Mutating an antibody Fv against a LysR-type helix-turn-helix domain

The target was an HTH lysR-type domain-containing protein from an unclassified Candidatus Hydrogenedentes bacterium, and the sequence used may be just one domain of it.

Target sequence: MHLKVSVRIIDSKGRRVFGDGIAELLMLVEETGTIASAARSMNMAYSKAWKIIRNFERALGKKALHCEKGGRKKGSAILTPDAKRLLKTFISTRKNCISFVKKSEKSLLAYFKR

Starting Fv: VH: EVQLVESGGGVVQPGGSLRLSCAVSGFTDSSGQMHWVRQAPGKGLDWVSLITILLDNKYYADSVKGRFTISRDSSKNSLYLQMNSLRTEDTALYYCAKLIIEYTDDKTIRSMIWGQGTMVTVSS VL: DIQMTQSPSSLSASVGDRVTITCRASQSVLYSLNWYQQKPGKAPKLLIYVASNLQSGVPSRFSGSGSGTDFTLTISSLQPEDFATYYCQQSYDMRRTFGPGTKVDIK

The two are predicted to dock like this:
């Protein structure tokens, strides 16, 4: 038995605009080189992956991906500097939240081991 | 310096069980993946399983699905492979591997780190 | 499962030779193809990721190309330390698959 932490960014209408799922999708684009490969890796339709990315970009006010439309790697995609900065901050924030929760984990779980 | 050290290998009869461990030192809590990859003596590389660090999503090769379970304990910075219903074809050197991805302002730093492996022998 | 094949299965070449190894996937993996080098008794080492990106610390004589189903690893001027087995690996599916390997012997 252990504690689990999930960090989400919510807009003023209560909609999730960023979280662990969107973060993993973006990281898989970077790892695999395409949105199609990243969507497949998450067992997600290509159109759904794009909808998630566009919704995130709308909330961010900036592009998250730079897509190669022609040339050597047609159809490839890489993260923009703005997306990388957000990911870095998000991963760091999530790590700090987990570290804080770990300090209290034994005390909280003690109530369940009586 | 990031290091991975596998342990828990040994000799076991068909149908038996083993639990492999991989201790990670020099780095904690990253994005990316941890993998198990095996190599039978004189044979090629055979991917076994991975776990994603952010979501703990788990994936298995068809040959081991239902028999092997990957897990990790972030508090111990360790990866595990529980191997049940072992078969002679599972005999191999088992590597632990870690994909580390770090994002800086305008760069992505990628590292693939491997251990030296732990030997599993399944024989009568 | 996405099956990977490699050609040739082995080769011998002289120092300074240009070496080409090919890899074929049973279905398109787009650009999600990696190359690994393994020397006897050692763990594998990543050389190329996402078809053509050179991993940090890998000599520039190594290069990768291709997309879809057909991929190539090229060593522009073979060196004595390049004696190894080379594996392609698709990462298009989370269930990775390796090719069978190409053994490179130095004459």
């Amino acid at each position: 038995m252990h504690l689990k932490v999930s960090v989400r960014i919510i807009d003023s209408k209560g909609r999730r605009v960023f979280g662990d799922g969107i973060a993993e999708l973006l990281m898989l684009v970077e790892e695999t080189g395409t949105i199609a490969s990243a969507a497949r890796s998450m067992n997600m339709a290509y159109s759904k992956a794009w909808k998630i990315i566009r919704n995130f970009e709308r909330a961010l006010g900036k592009k998250a991906l730079h897509c190669e439309k022609g040339g050597r790697k047609k159809g490839s995609a890489i993260l923009t500097p703005d997306a990388k900065r957000l990911l870095k901050t998000f991963i760091s924030t999530r790590k700090n939240c987990i570290s804080f929760v770990k300090k209290s984990e034994k005390s909280l779980l003690a109530y369940f081991k009586r | 310096e990031v290091q991975l050290v596998e342990s828990g290998g040994g000799v076991v009869q068909p149908g038996g069980s083993l639990r492999l461990s991989c201790a990670v030192s020099g780095f904690t809590d990253s994005s990316g993946q941890m993998h198990w990859v095996r190599q039978a003596p004189g044979k090629g590389l055979d991917w076994v399983s991975l776990i994603t660090i952010l979501l703990d999503n788990k994936y298995y090769a068809d040959s081991v699905k239902g028999r092997f379970t990957i897990s990790r304990d972030s508090s111990k910075n360790s990866l595990y492979l529980q191997m049940n219903s072992l078969r002679t074809e599972d005999t191999a050197l088992y590597y632990c591997a870690k994909l580390i991805i770090e994002y800086t302002d305008d760069k992505t730093i990628r590292s693939m780190i491997w251990g030296q492996g732990t030997m599993v022998t399944v024989s009568s | 499962d996405i099956q990977m094949t490699q050609s040739p299965s082995s080769l011998s070449a002289s120092v300074g030779d240009r070496v080409t190894i090919t890899c074929r996937a049973s279905q398109s993996v787009l650009y999600s193809l990696n190359w690994y080098q393994q020397k006897p008794g050692k763990a594998p080492k990543l050389l190329i990721y996402v078809a053509s990106n050179l991993q940090s610390g890998v000599p520039s004589r190594f290069s990768g190309s291709g997309s879809g189903t057909d991929f190539t690893l090229t060593i522009s001027s073979l060196q004595p330390e390049d004696f190894a087995t080379y594996y392609c690996q698709q990462s298009y599916d989370m269930r990775r698959t390796f090719g069978p390997g190409t053994k490179v012997d130095i004459k």

The site was mostly helical. It combined an acidic stretch (D20, E24, E30, E31), hydrophobic side chains (M27, L28, L79, L87, I91) and basic ones (R40, K84, R94, and a loop bearing R72, K73 and K74). Below, binder residues always carry the label heavy or light and are numbered sequentially along each chain; unlabelled residues belong to the target.

All structures, and all verdicts on whether binding rose, fell or held, came from computation rather than measurement. Each round mutated the working design, the best so far, and was compared with it.

Round 1 tried heavy L54→D, which pushed predicted binding sharply downward. The leucine, in CDR-H2, had lain against D20, A23, E24, M27 and R94, with a backbone hydrogen bond to R94. Aspartate formed a salt bridge with R94 but gave up the packing and brought negative charge close to E24. The new ion pair probably could not repay those costs.

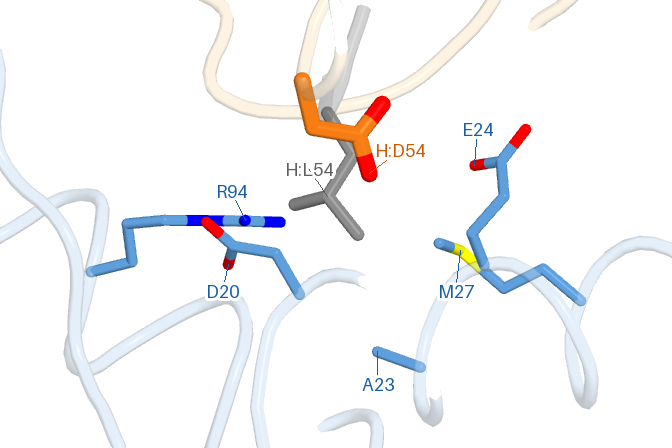
Heavy L54→D near D20, A23, E24, M27 and R94, with the old side chain gray, the new one orange and target residues blue. These views use one predicted model apiece and draw its polar contacts as dashes; a bond that most other predictions lack is treated as absent in the text.

Round 2 swapped in heavy T108→N, and the Fv was predicted to bind much like the working design. Asparagine kept the threonine's hydrogen bonds to E30 and K84, though not its packing on E30. Either small polar side chain seemed to serve at this CDR-H3 position.

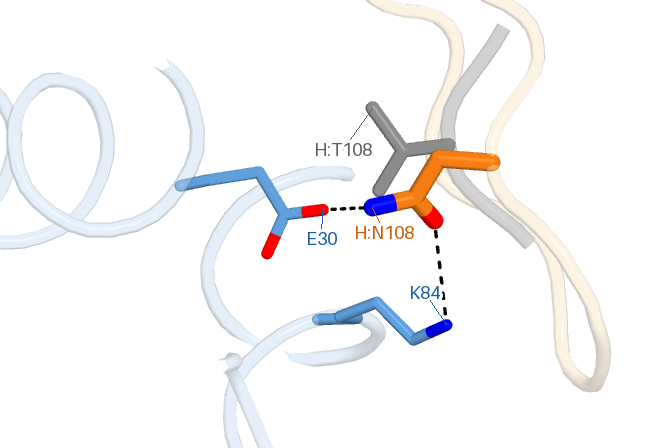
Heavy T108→N beside E30 and K84.

In round 3, heavy T28→K, heavy N57→R, light S32→L and light D93→Y were together binding-neutral in the model. The arginine gained a salt bridge with E24, while the tyrosine lost one with R40. The leucine traded hydrogen bonds to T32 and S37 for packing on E31 and T32, and heavy position 28 still only grazed K95. Gains and losses may have cancelled.

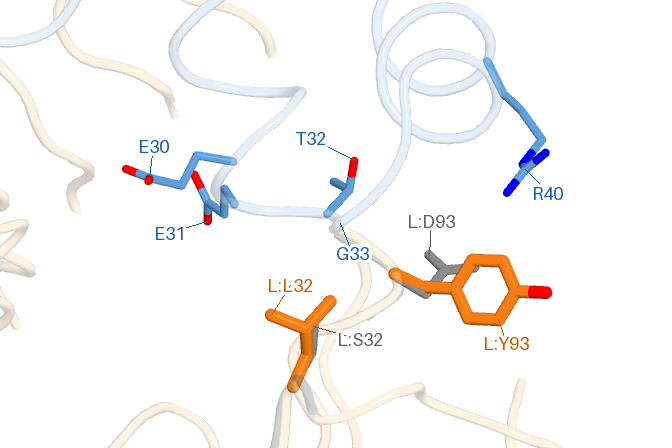
Light S32→L and light D93→Y near E31, T32 and R40, with the old binder laid onto the new pose.

Round 4 combined heavy Q33→N, heavy L54→A, heavy Y103→K and light Y92→D, and the predicted effect was to reduce binding. The shorter asparagine lost a hydrogen bond to E31, and alanine packed only on M27. Heavy Y103 had nestled among M27, E30, L79, K84, L87 and I91, whereas lysine met only P81. The aspartate gained a salt bridge with R40. Lost hydrophobic packing was a plausible cause, but the pose also shifted, and no single mutation could be blamed.

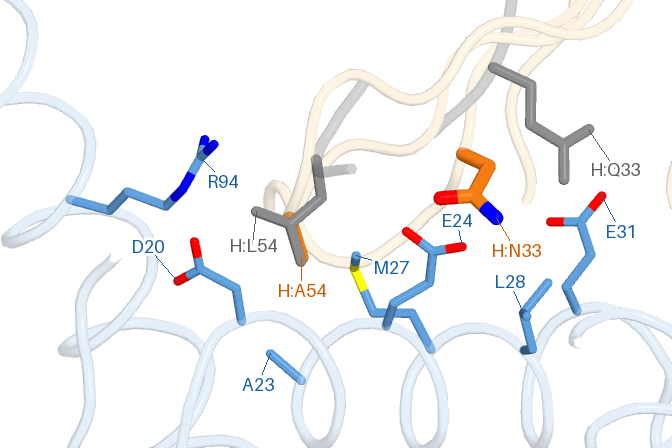
Heavy L54→A and heavy Q33→N near E24, M27, E31 and R94.

In round 5, light Q27→N moved predicted binding essentially nowhere. The glutamine had only brushed R40 and the asparagine made no lasting contact, so this CDR-L1 position apparently had little to lose.

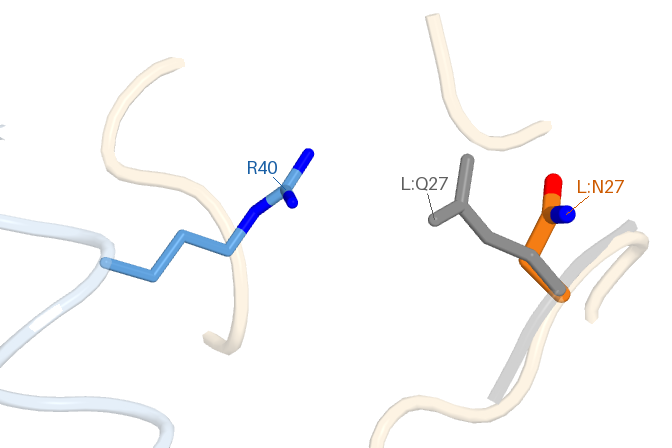
Light Q27→N near R40.

Round 6 swapped in heavy Q33→P, light Q27→G, light Y31→F and light S91→R, leaving computed binding level with the working design. Proline replaced the hydrogen bond to E31 with packing on L28 and E31, arginine added a salt bridge to E31, and glycine made no stable contact. Phenylalanine lost the tyrosine's hydrogen bond to the K74 backbone but still lay against K73, K74 and S76, and reached T34 and R72. The ring may have mattered more than its hydroxyl.

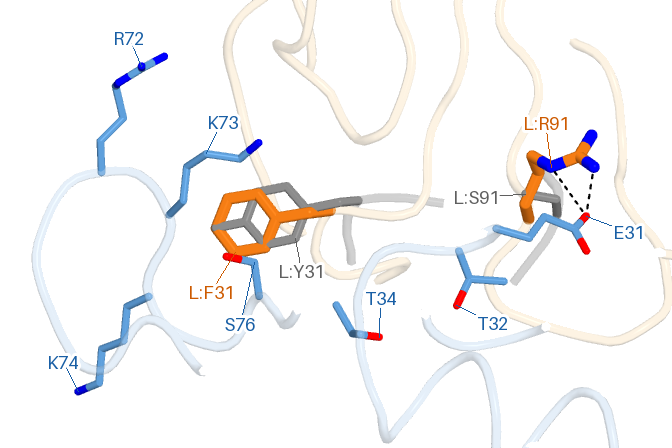
Light Y31→F and light S91→R near E31, T34, K73, K74 and S76.

In round 7, heavy R110→A with light Y31→E greatly hindered predicted binding. The arginine had packed on E31 and hydrogen-bonded to the E30 backbone, and alanine did neither. Glutamate formed a salt bridge with K73 but surrendered the ring's packing along the basic loop. Either loss could have been responsible.

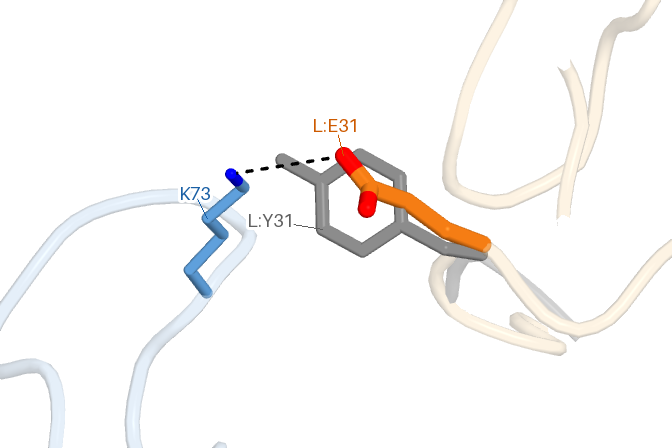
Light Y31→E beside K73, with the old binder laid onto the new pose.

What heavy Q33→H and heavy N57→R did to predicted binding in round 8 was essentially nothing. Histidine preserved the hydrogen bond to E31 and added packing there. Arginine again turned a glancing contact with E24 into a salt bridge, and the contacts did not explain why this brought no gain.

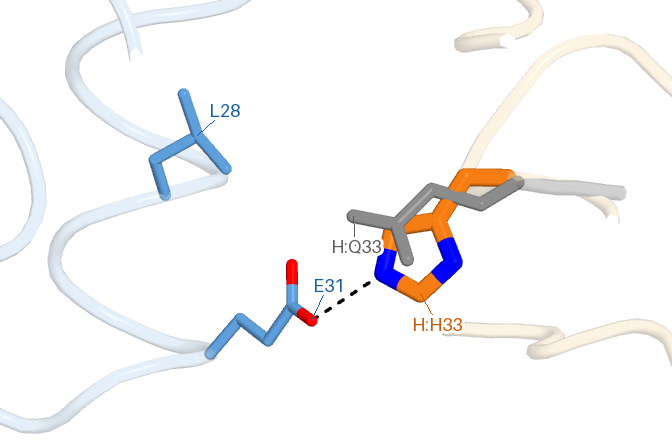
Heavy Q33→H beside L28 and E31.

Round 9 paired heavy L55→R with heavy Y103→F, which pushed predicted binding upward. Arginine kept the leucine's packing on D20 and E24, reached G21 and formed a salt bridge with E24. Phenylalanine held the tyrosine's contacts apart from I91. Positive charge suits an acidic patch, and a plain ring suits a largely hydrophobic one, but the round could not separate the two. Both mutations entered the working design.

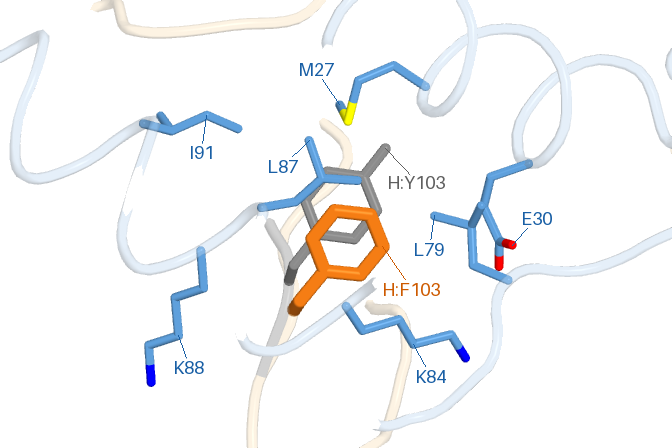
Heavy Y103→F among M27, E30, L79, K84 and L87.

Round 10 swapped in heavy T108→S, and expected binding stayed about the same. Serine still packed on E30 and hydrogen-bonded to it but lost the bond to K84, which therefore looked dispensable.

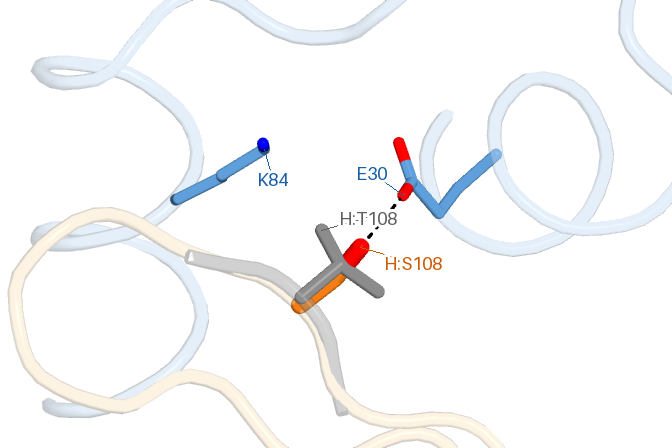
Heavy T108→S beside E30 and K84.

In round 11, heavy R55→Y hindered binding in the model. Tyrosine hydrogen-bonded to D20 and packed on D20, E24 and R94, but lost the G21 contact and the salt bridge to E24. Next door, heavy L54 came away from A23 and E24. A rigid ring may have fitted here less well than the aliphatic chains of leucine and arginine.

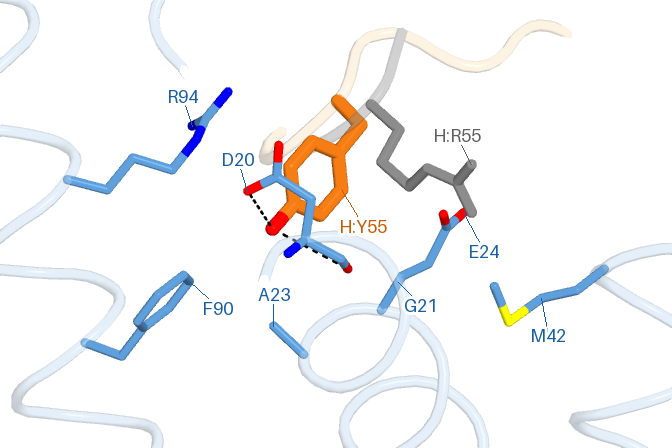
Heavy R55→Y near D20, G21, E24 and R94.

Round 12 tested heavy R110→I, and its predicted effect was to improve binding. Isoleucine gave up the arginine's hydrogen bonds to the backbone of E30 and E31 yet kept the packing on E31. Elsewhere, heavy D106 gained a backbone hydrogen bond to K84 and light Y31 reached T34. Even beside glutamates, this CDR-H3 position seemed to need nonpolar bulk more than charge, which would also fit the alanine of round 7. The isoleucine was carried forward.

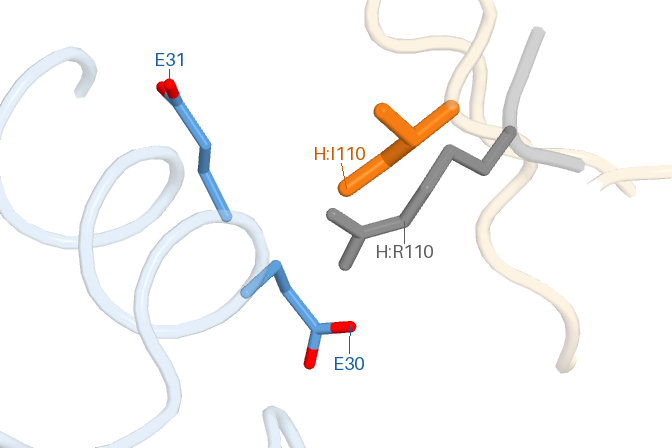
Heavy R110→I beside E30 and E31.

In round 13, heavy T52→L, heavy D106→S, light Y31→K and light S91→E pushed computed binding downward. Leucine gained packing on E24 and L28, while serine kept the backbone bond to K84 but lost touch with P81. Lysine abandoned the ring's hold on the basic loop, and glutamate placed like charge next to E31. These last two were the likeliest culprits, though neither was tested alone.

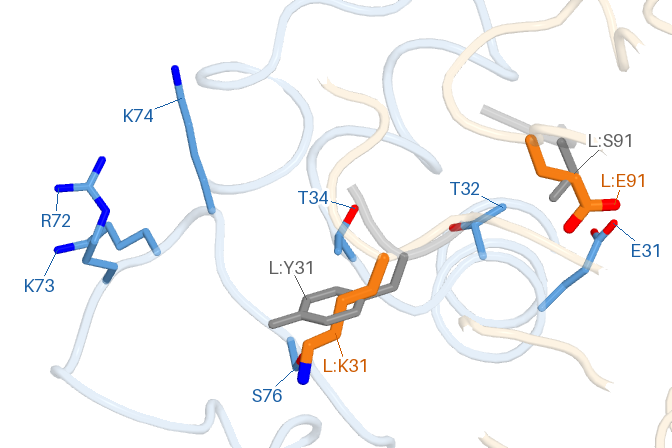
Light Y31→K and light S91→E near E31, K73, K74 and S76.

Round 14 swapped in heavy S30→T, heavy Q33→N, heavy L54→P and heavy T108→N, giving a far weaker predicted binder. The threonine picked up contacts with R94 and K95, and heavy N108 bonded to E30 and K84. However, heavy N33 again lost the hydrogen bond to E31, and proline, while touching D20 and R94, lost the leucine's packing on A23 and E24 and its backbone bond to R94. Given round 1, removing that leucine was the leading suspect.

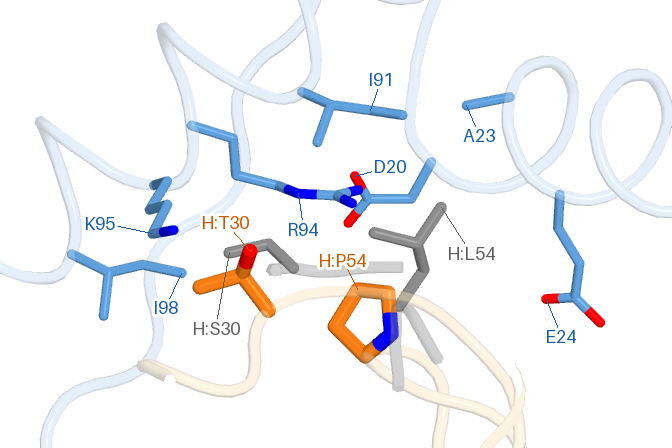
Heavy L54→P and heavy S30→T near D20, A23, E24, R94 and K95.

In round 15, light Y31→E with light R96→S severely hindered modelled binding. Of the tyrosine's partners, T34, K73, K74 and S76, glutamate retained only K73. Serine removed the salt bridge from CDR-L3 to E31. The drop could have reflected either loss or both.

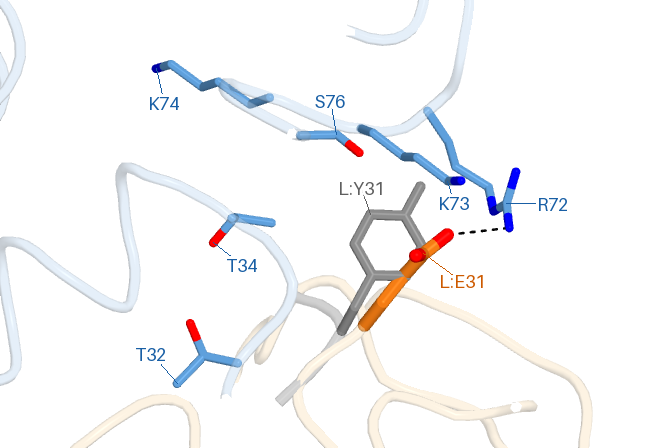
Light Y31→E near T34, K73, K74 and S76.

Round 16 combined heavy G32→L, heavy R55→L, heavy D56→G and light S32→A, and the predicted effect was to improve binding. Heavy L32 packed on M27 and E31, where glycine had made no stable contact. The restored heavy L55 covered D20, G21 and E24 just as arginine had, the arginine's salt bridge having already lapsed. Heavy position 56 stayed clear of the target, and the alanine kept its packing on T32 without the serine's hydrogen bond. The new leucine in CDR-H1 offered a plausible but untested explanation. All four mutations joined the working design.

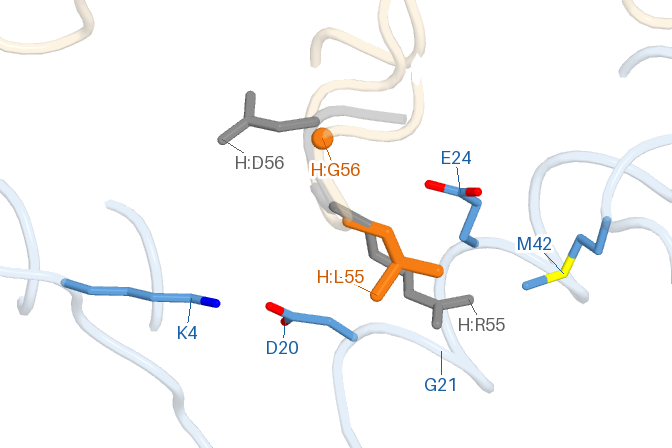
Heavy R55→L and heavy D56→G near D20, G21 and E24.

In round 17, heavy T28→E, heavy L99→R, heavy D106→Y and light Y92→E moved predicted binding neither up nor down. The arginine added a salt bridge to E31, and light E92 added one to R40. The tyrosine kept contact with P81 but lost the aspartate's salt bridge to R85 and backbone bond to K84, while heavy E28 made no lasting contact. Once more, new ion pairs came without a net gain.

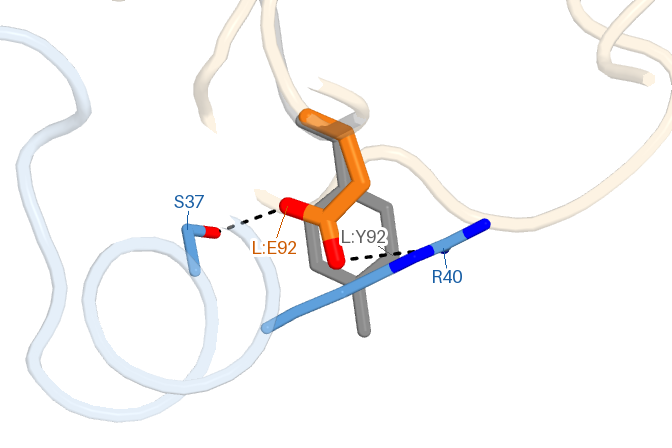
Light Y92→E beside S37 and R40.

The best design overall was the one from round 16, with a confidently modelled interface and far better predicted binding than the start. It differed by heavy G32→L, heavy D56→G, heavy Y103→F, heavy R110→I and light S32→A.

Final Fv: VH: EVQLVESGGGVVQPGGSLRLSCAVSGFTDSSLQMHWVRQAPGKGLDWVSLITILLGNKYYADSVKGRFTISRDSSKNSLYLQMNSLRTEDTALYYCAKLIIEFTDDKTIISMIWGQGTMVTVSS VL: DIQMTQSPSSLSASVGDRVTITCRASQSVLYALNWYQQKPGKAPKLLIYVASNLQSGVPSRFSGSGSGTDFTLTISSLQPEDFATYYCQQSYDMRRTFGPGTKVDIK

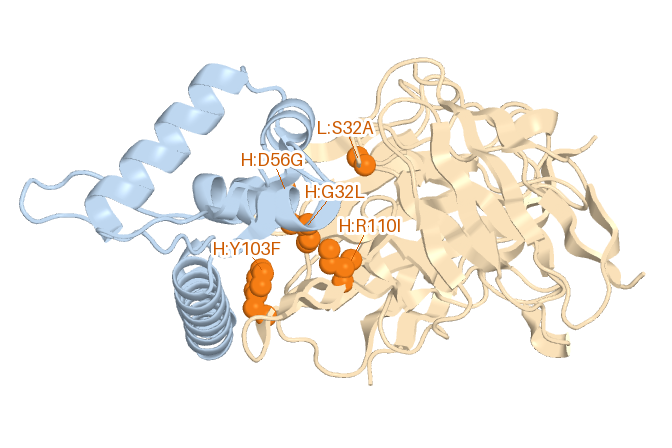
The final complex, with the target pale blue, the binder pale orange and side chains that differ from the start as orange spheres.

The predictions favored nonpolar packing, even on this highly charged site. They favored leucine at heavy 54 between the acidic helix and R94, and isoleucine at heavy 110 against E31, each supported by a single mutation. Evidence from combined mutations pointed to aromatic rings at heavy 103, beside M27, L79 and L87, and at light 31, along the basic loop, and to leucine at heavy 32. Heavy 55 accepted leucine or arginine, and heavy 108 a small polar residue able to bond to E30. The best design also kept heavy Q33 and light R96 paired with E31.

The predictions disfavored acidic residues next to E24 or E31, tyrosine at heavy 55, and variants that shrank heavy 54 or replaced either aromatic ring with a charged side chain. Extra salt bridges alone were a poor guide, especially when they came at the expense of close packing.